The starting design was a 63-residue minibinder modelled against a DUF5825 family protein from Nonomuraea, whose sequence here may cover only one domain. All structures and outcomes described below were computer predictions and may not hold for real binding.

Target sequence: MTLTPDKADRADHADDLVGALGERPEDTLSFVRRLRDHLAEGVVPAWSHELPASLNWEMVCHLPPPSGTGDDADRWRRRFRIGLCYYRQGPGFIQVKDLREEPVTLLLDDPSVVDVFVRCLEPTSLRLLSADEAAAAEALLNERLLLRLGDFVVTLPYRMKRWPIPAYAV

Starting design: RFKFKMTPEQEKVYILLMDKVEERAKERLEKGEDTDSEEVIEEAHEELGGPKTWKDLVEYPKQ

Predicted structure:
């Protein structure tokens, strides 16, 4: 067992969206988290696998699109730009800018909402939430700030780590 | 029931905060310093005399 280059290569490409998004919800959400976190670091990763039918591209159009072909991939690529859906954290609040559909600025300042938003930055099972946490998660789902697949959720806005130069912040 | 849209009073406070944030971020850029968003927001909030937490803030103290 001194060499496993094929498995490592297939794992890198197989961890792109196709297999994970179509099979297990938590694997799909983990990939979405990876796209979100790369974008938070200013990196737009390339990936080229087919879009899974279970992923609604409109919910994630703020994240780096695939390089493949197909109507959803083409629409996602046309829609995607930096700054479509991001958050900043301040003292006791999270501010969200969401331009995926109707432009909206949201201020999250209820402690349970802030805690659930942050907790779900890692894919989180809804079964592990208390009643109060579930109510906060439902509110975030209604605002399209969480992506739900099966029993799992992940927080969608990416972290805007730096105050950008105004010309491309929005 | 959670409300995520700002009231008019919260919007006034938020605009003042963002104006100060922009000022501090511009100064950091001119000095070649990092403009970490959470640090700049915290500095601006403290400079305006804000409380530890945003909830229920309707105005900054008069300077």
């Amino acid at each position: 067992m001194t060499l496993t280059p094929d498995k490592a290569d297939r794992a890198d490409h197989a961890d792109d969206l196709v297999g994970a998004l179509g099979e297990r919800p938590e694997d799909t959400l983990s990939f979405v988290r990876r796209l979100r976190d790369h974008l938070a670091e200013g990196v737009v990763p390339a990936w080229s696998h087919e879009l899974p039918a279970s992923l609604n591209w409109e919910m994630v159009c703020h994240l780096p699109p695939p390089s493949g072909t197909g109507d959803d991939a083409d629409r996602w690529r046309r829609r995607f730009r930096i700054g479509l859906c991001y958050y900043r954290q301040g003292p006791g609040f999270i501010q969200v800018k969401d331009l995926r559909e109707e432009p909206v600025t949201l201020l999250l300042d209820d402690p349970s909402v802030v805690d659930v938003f942050v907790r779900c930055l890692e894919p989180t099972s809804l079964r592990l939430l208390s009643a109060d946490e579930a109510a906060a998660a439902e509110a975030l789902l209604n605002e399209r700030l969480l992506l739900r697949l099966g029993d799992f959720v992940v927080t969608l806005p990416y972290r805007m780590k730096r105050w950008p130069i105004p010309a491309y912040a929005v | 029931r959670f409300k995520f849209k700002m009231t008019p009073e919260q919007e006034k406070v938020y605009i003042l905060l963002m104006d100060k944030v922009e000022e501090r971020a511009k100064e950091r850029l001119e000095k070649g310093e990092d403009t970490d968003s959470e640090e700049v927001i915290e500095e601006a909030h403290e400079e305006l005399g804000g409380p530890k937490t945003w909830k229920d803030l309707v105005e900054y103290p008069k300077q």

The binder's N-terminal loop lay along a target strand, with binder F4 hydrogen bonded to target L107 through the backbone, and binder F2 and F4 covering a largely hydrophobic patch around target V113 and A139. The first helix ran past target F93 and W163. The following loop and second helix met the target loop from R159 to W163, and binder W54 lay beside target F93. Throughout, positions up to 63 belong to the binder and higher numbers to the target. Each trial was compared with the parent sequence, meaning the best design up to that point.

Trial 1 made the substitution K52V in a binder loop, where the lysine only grazed target P91 and G92. The variant ranked far lower and could not be placed reliably on the target. Such sparse contacts did not explain the loss, although a β-branched valine may have suited the loop's shape poorly.

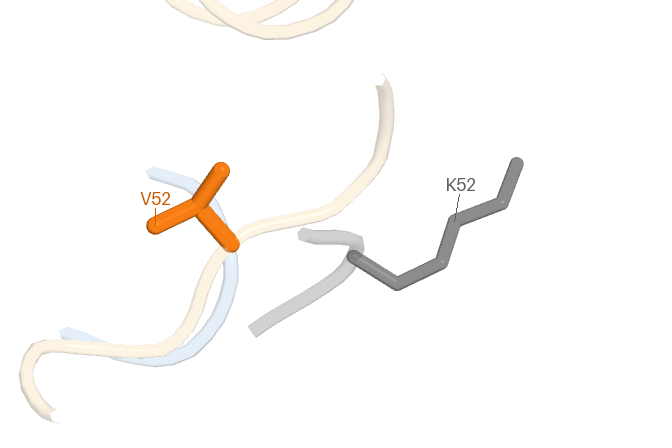
K52V, with no target residue near enough to draw; in the close-ups, old side chains are gray, new ones orange and target residues blue. In every panel, a dashed line is a polar contact in that particular model; the text follows the consensus of the predictions, so the two can differ.

In trial 2, T35I replaced a loop threonine that hydrogen bonded to the backbone of target W163. This was predicted to impair binding severely, and the binder's position became uncertain. Isoleucine retains threonine's branching but lacks its hydroxyl, suggesting that a small polar group mattered here.

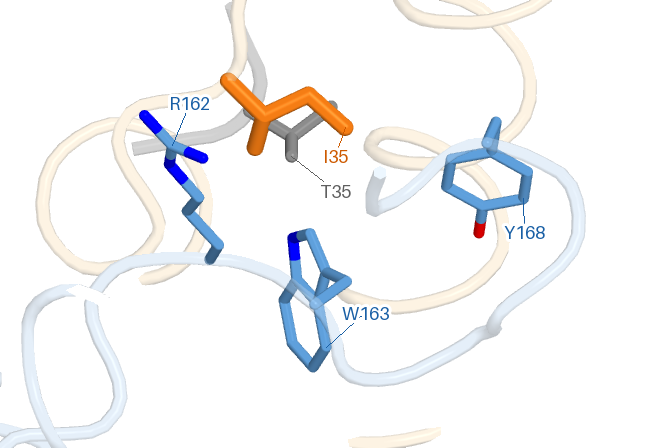
T35I beside target R162, W163 and Y168.

Trial 3 combined F2L/E38F. F2 had rested against target D110, V113, A135, A136 and A139, while E38, in the second helix, touched Q89 and formed a salt bridge with R159. By the model, the variant was much less likely to bind, and no dependable arrangement emerged. Losing either the ring or the charge pair could have contributed.

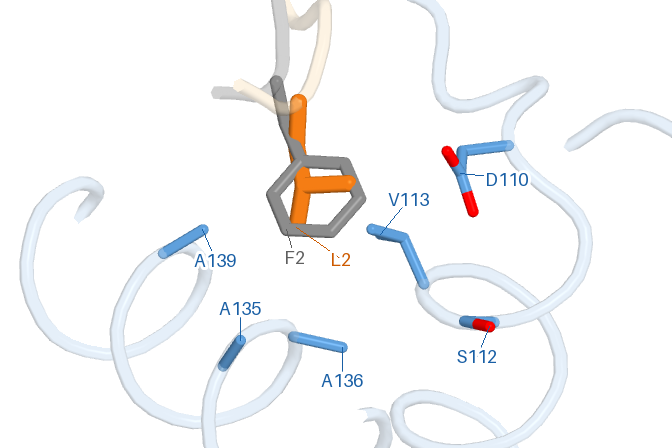
F2L among target D110, S112, V113, A135, A136 and A139.

Trial 4 tested K55D at a loop lysine in marginal contact with target D109. The substitution was expected to reduce affinity sharply and left the complex poorly defined. Placing a negative charge near the target aspartate probably turned a weak attraction into repulsion.

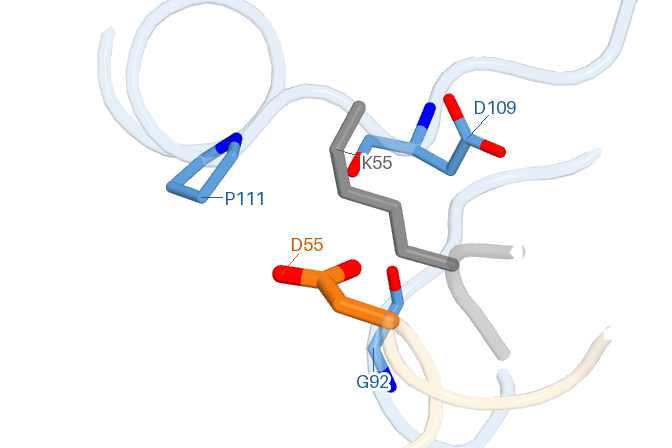
K55D near target G92, D109 and P111, with the variant overlaid on the earlier design's pose.

F2Y/F4M, in trial 5, altered both N-terminal phenylalanines: F2 on its patch around target V113, and F4 against L106, L108, V113, A139 and E143. The ranking was essentially unchanged, and the parent sequence was retained. Y2 made the same contacts as before, while M4 kept those of F4, including the backbone bond to L107, and also reached target L140. The patch apparently accepted another ring paired with a flexible hydrophobic side chain.

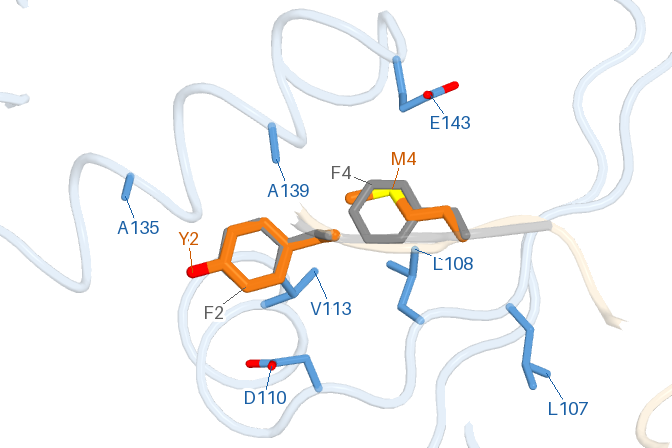
F2Y/F4M with target L107, L108, D110, V113, A135, A139 and E143.

Trial 6 introduced L17F/A25L into the first helix, where L17 touched target F93 and A25 touched target W163. The pair ranked far below the parent sequence, with no trustworthy placement. Both side chains grew, so crowding was plausible, but their effects could not be separated.

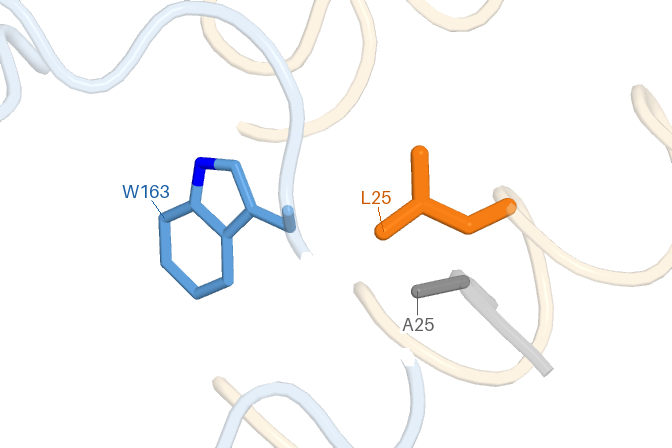
A25L next to target W163.

Trial 7 applied F2L alone, removing the ring that lay over target V113 and A139. It was predicted to impair binding, and the binding mode was again unresolved. Leucine is also hydrophobic, so a flat ring may have mattered more than hydrophobicity itself. The loss was smaller than in trial 3, implying that E38F had added to the damage there.

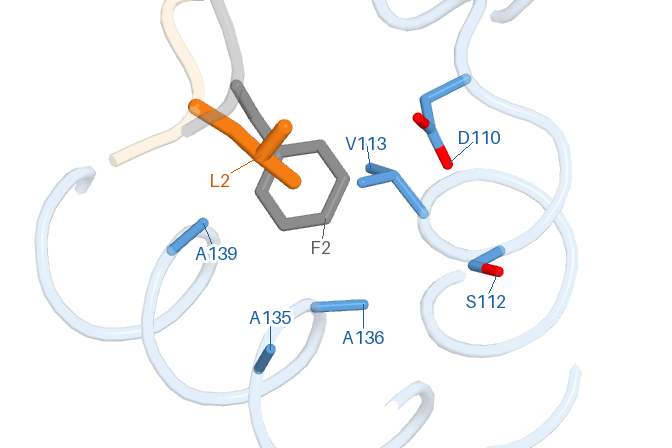
F2L facing target D110, S112, V113, A135, A136 and A139.

In trial 8, W54M replaced the loop tryptophan that contacted target F93, L107 and D109. Binding became far less likely, by the model, and the binder had no well-defined position. A thin, flexible methionine probably could not cover the surface spanned by the broad indole ring.

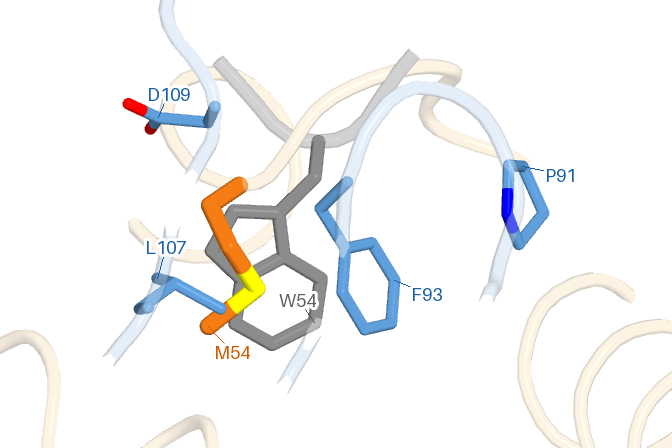
W54M with target P91, F93, L107 and D109.

Trial 9, I41R, changed a second-helix isoleucine lying against target R88 and W163. A large reduction in affinity was expected, and the model gave no reliable complex. The arginine would have brought positive charge toward target R88, R159 and K161, which likely repelled it.

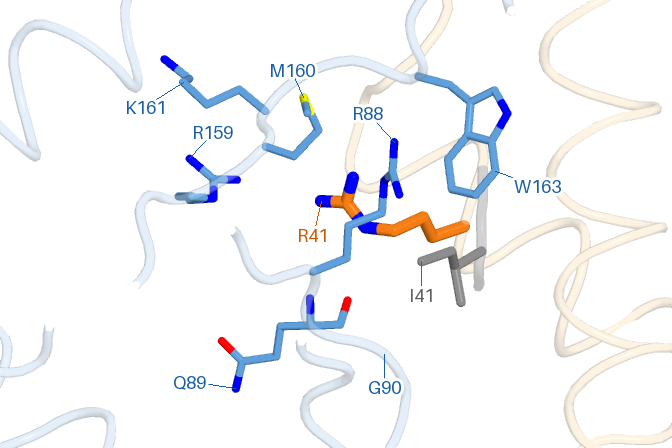
I41R near target R88, Q89, G90, R159, M160, K161 and W163, with the variant overlaid on the earlier design's pose.

With T35L, trial 10 returned to the threonine bonded to the backbone of target W163. The variant ranked lower, and its placement was uncertain. Leucine cost less than isoleucine had, but both results fitted a preference for a small, hydrogen-bonding side chain.

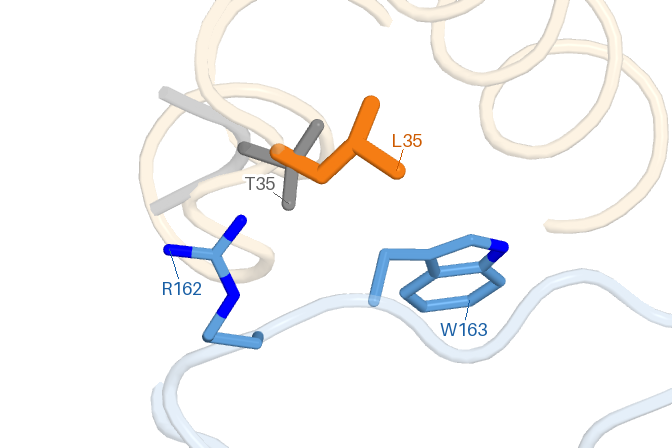
T35L beside target R162 and W163.

Trial 11 paired F2H/Y14M. F2 had covered the patch around target V113, and Y14, in the first helix, had touched and hydrogen bonded to target Q95. The pair was predicted to improve binding and became the parent sequence. H2 contacted just V113 and A139, while M14 gave up the Q95 bond and settled against target F93. Binder M6 and L29 gained contacts with target T105 and P164, respectively, whereas S37 lost R88 and I41 lost W163. Histidine preserved a flat ring and methionine may have suited the nonpolar surface at F93, but neither could be credited alone.

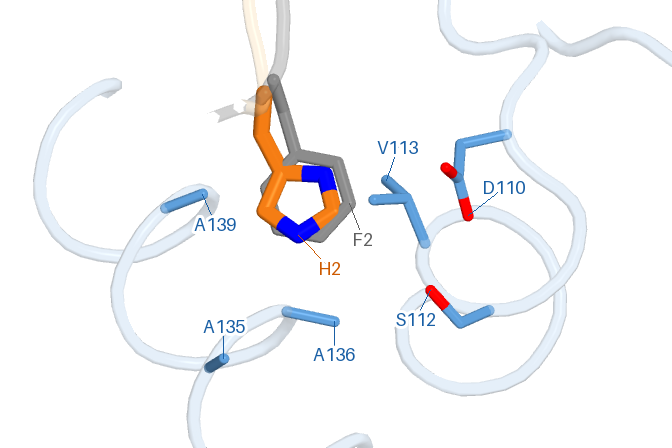
F2H with target D110, S112, V113, A135, A136 and A139.

Trial 12 made D34W at a loop aspartate that lay against target R162 and formed a salt bridge with it. The variant was much less likely to bind, by the model, and could not be positioned with confidence. Exchanging the charge pair for a bulky, neutral ring was the probable cause.

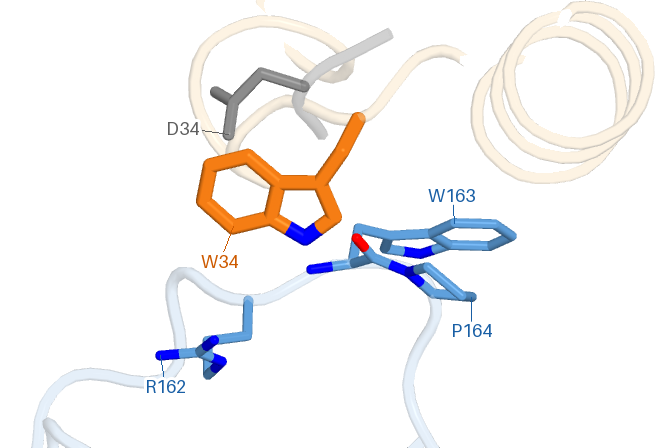
D34W near target R162, W163 and P164.

In trial 13, T53N altered a loop residue that had no persistent contact with the target. It ranked higher and was carried forward. N53 made no lasting contact either, but binder M14 now reached target L107, L29 reached I165 and S37 regained R88, while W54 lost L107. The effect was presumably indirect, perhaps because asparagine allows backbone conformations that threonine disfavors.

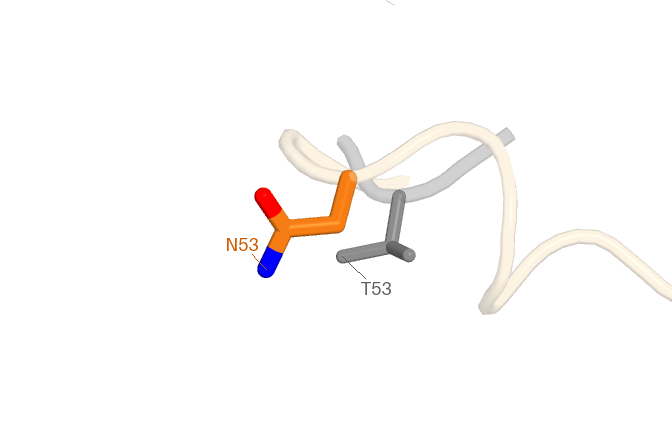
T53N, with no target residue close enough to be shown.

Trial 14 tested K3V in the N-terminal loop, where the lysine brushed target A139 and E143. The model predicted greatly impaired binding and found no reliable placement. The light contacts explained little, although a positive charge near E143 may have helped.

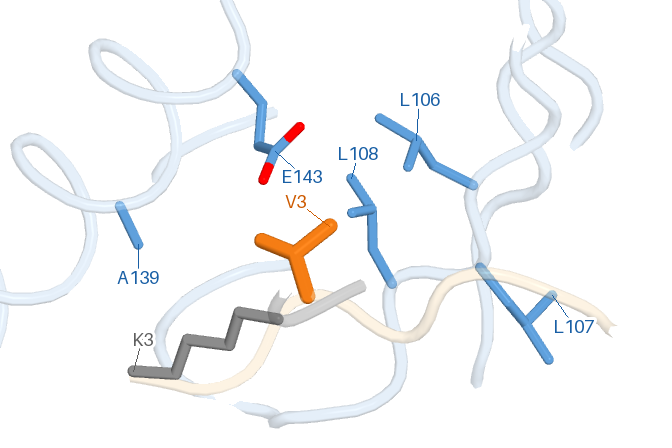
K3V with target L106, L107, L108, A139 and E143.

Trial 15 combined Q10H/D34E. Q10, in the first helix, had touched target L107 and hydrogen bonded to D109, and D34 had paired with target R162. Affinity was expected to fall steeply, and the complex was ill defined. Histidine may have missed the hydrogen bond, or the longer glutamate may have misaligned the salt bridge; the trial did not distinguish these.

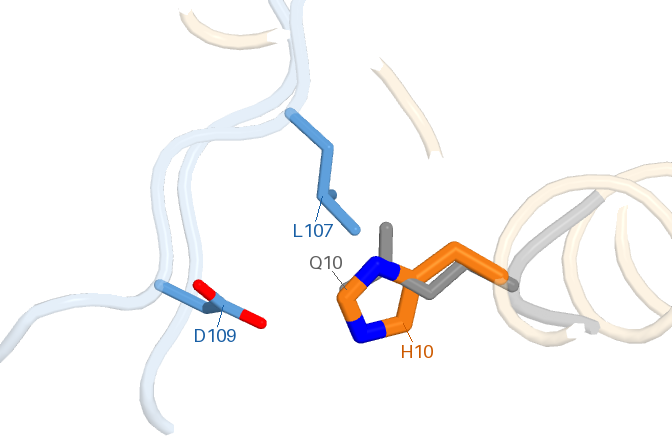
Q10H beside target L107 and D109.

L17V, in trial 16, shortened the helical leucine resting on target F93. It ranked far lower, without a dependable pose. Valine has less reach and is less favorable in helices. Together with L17F/A25L, this was consistent with a close fit for leucine, although only L17V isolated the position.

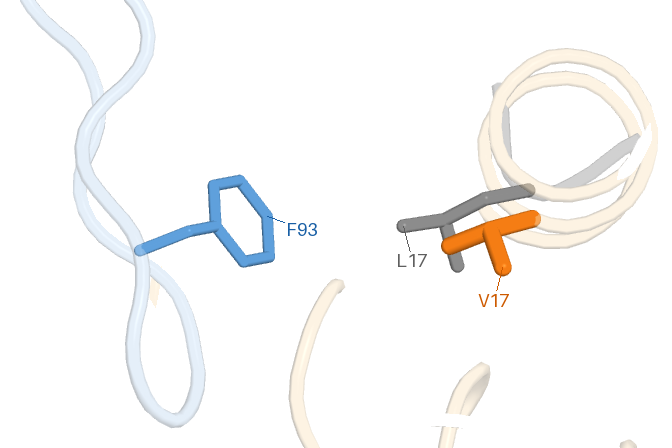
L17V facing target F93.

Trial 17 introduced S37T at the start of the second helix, where the serine touched target R88 and hydrogen bonded to the backbone of M160 and K161. The substitution was expected to enhance affinity and joined the parent sequence. T37 kept those interactions, touched W163 and added hydrogen bonds to the backbone of R162 and W163. Binder H2 and K26 gained contacts with target E143 and I165, respectively, while I41 lost R88. Threonine retained the hydroxyl, and its extra methyl probably filled space by W163 and steadied the bonding geometry.

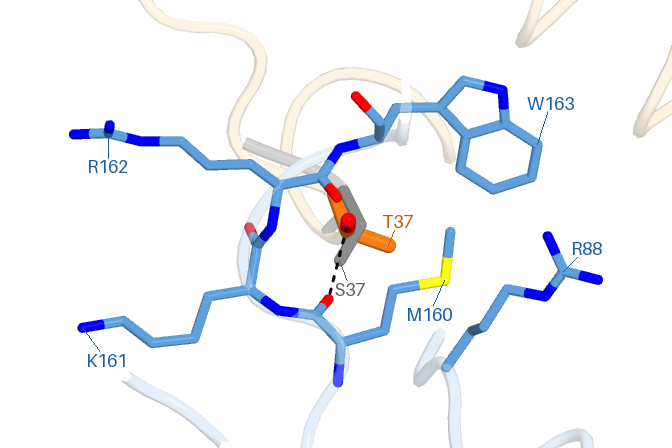
S37T with target R88, M160, K161, R162 and W163.

Trial 18 applied W54M to this parent sequence, in which the tryptophan contacted target G92, F93 and D109. By the model, the variant was less likely to bind. It could still be placed, unlike in trial 8, but M54 touched only F93, and binder K26 lost target I165. The smaller footprint again pointed to a need for the broad ring.

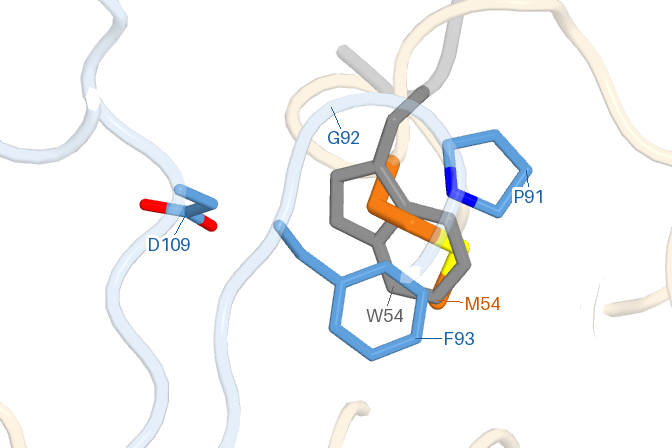
W54M near target P91, G92, F93 and D109.

Trial 19 made H45M/W54M, changing that same tryptophan along with a second-helix histidine that lay against target P91. The pair was predicted to impair binding severely. M45 still touched P91, but M54 had no stable target contact; binder H2 lost E143, and D34 gained a contact with R162. The loss exceeded that of W54M alone, suggesting that the histidine helped seat the binder, at least when the tryptophan was absent.

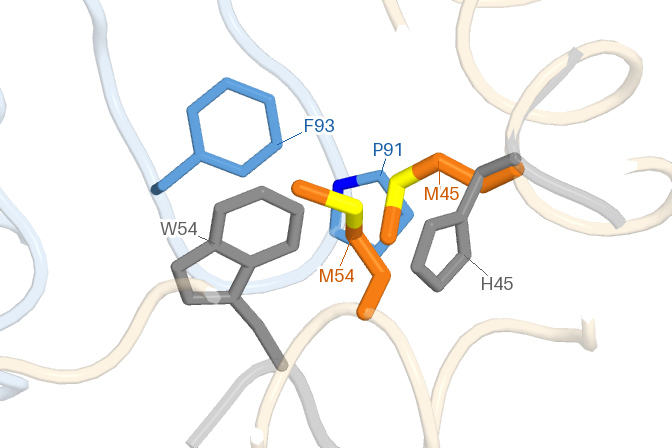
H45M/W54M with target P91 and F93, the earlier binder overlaid on the new pose.

The best design overall came from trial 17 and carried F2H/Y14M/S37T/T53N. It ranked far higher than the starting design, and its interface was predicted with confidence. In the final model, binder H2 lay against target V104 and L106 and hydrogen bonded to E143, M14 contacted F93, Q95 and L107, and K55 formed a salt bridge with D109.

Final design: RHKFKMTPEQEKVMILLMDKVEERAKERLEKGEDTDTEEVIEEAHEELGGPKNWKDLVEYPKQ

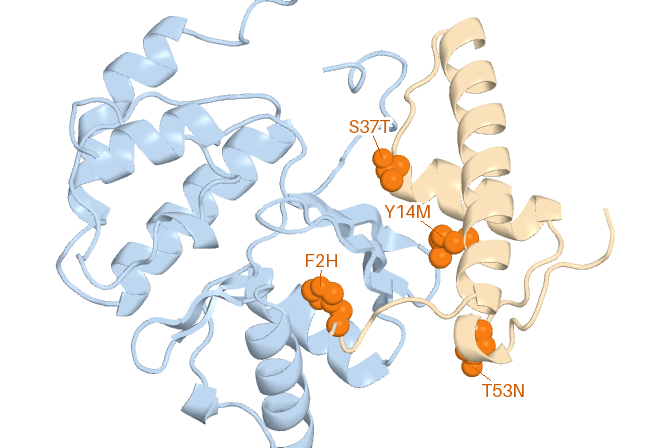
The whole final complex, with the target in pale blue, the binder in pale orange and the side chains that differ from the start as orange spheres.

For this target, the predictions favored a flat ring at binder position 2 and a large hydrophobic residue at position 4, whose backbone paired with target L107. Around target F93, they favored leucine at 17 and tryptophan at 54, with methionine at 14 supported only in combination with H2. The basic target loop from R159 to W163 was best met by threonines at 35 and 37, which bonded to its backbone, by acidic residues at 34 and 38, and by nonpolar side chains against W163, including I41. At the margins, lysines at 3, 52 and 55 and asparagine at 53 were preferred despite limited direct contact. The predictions disfavored placing like charges together, as with arginine at 41 or aspartate at 55, putting bulky hydrophobic residues at 34 or 35, and shrinking the side chains at 17 or 54.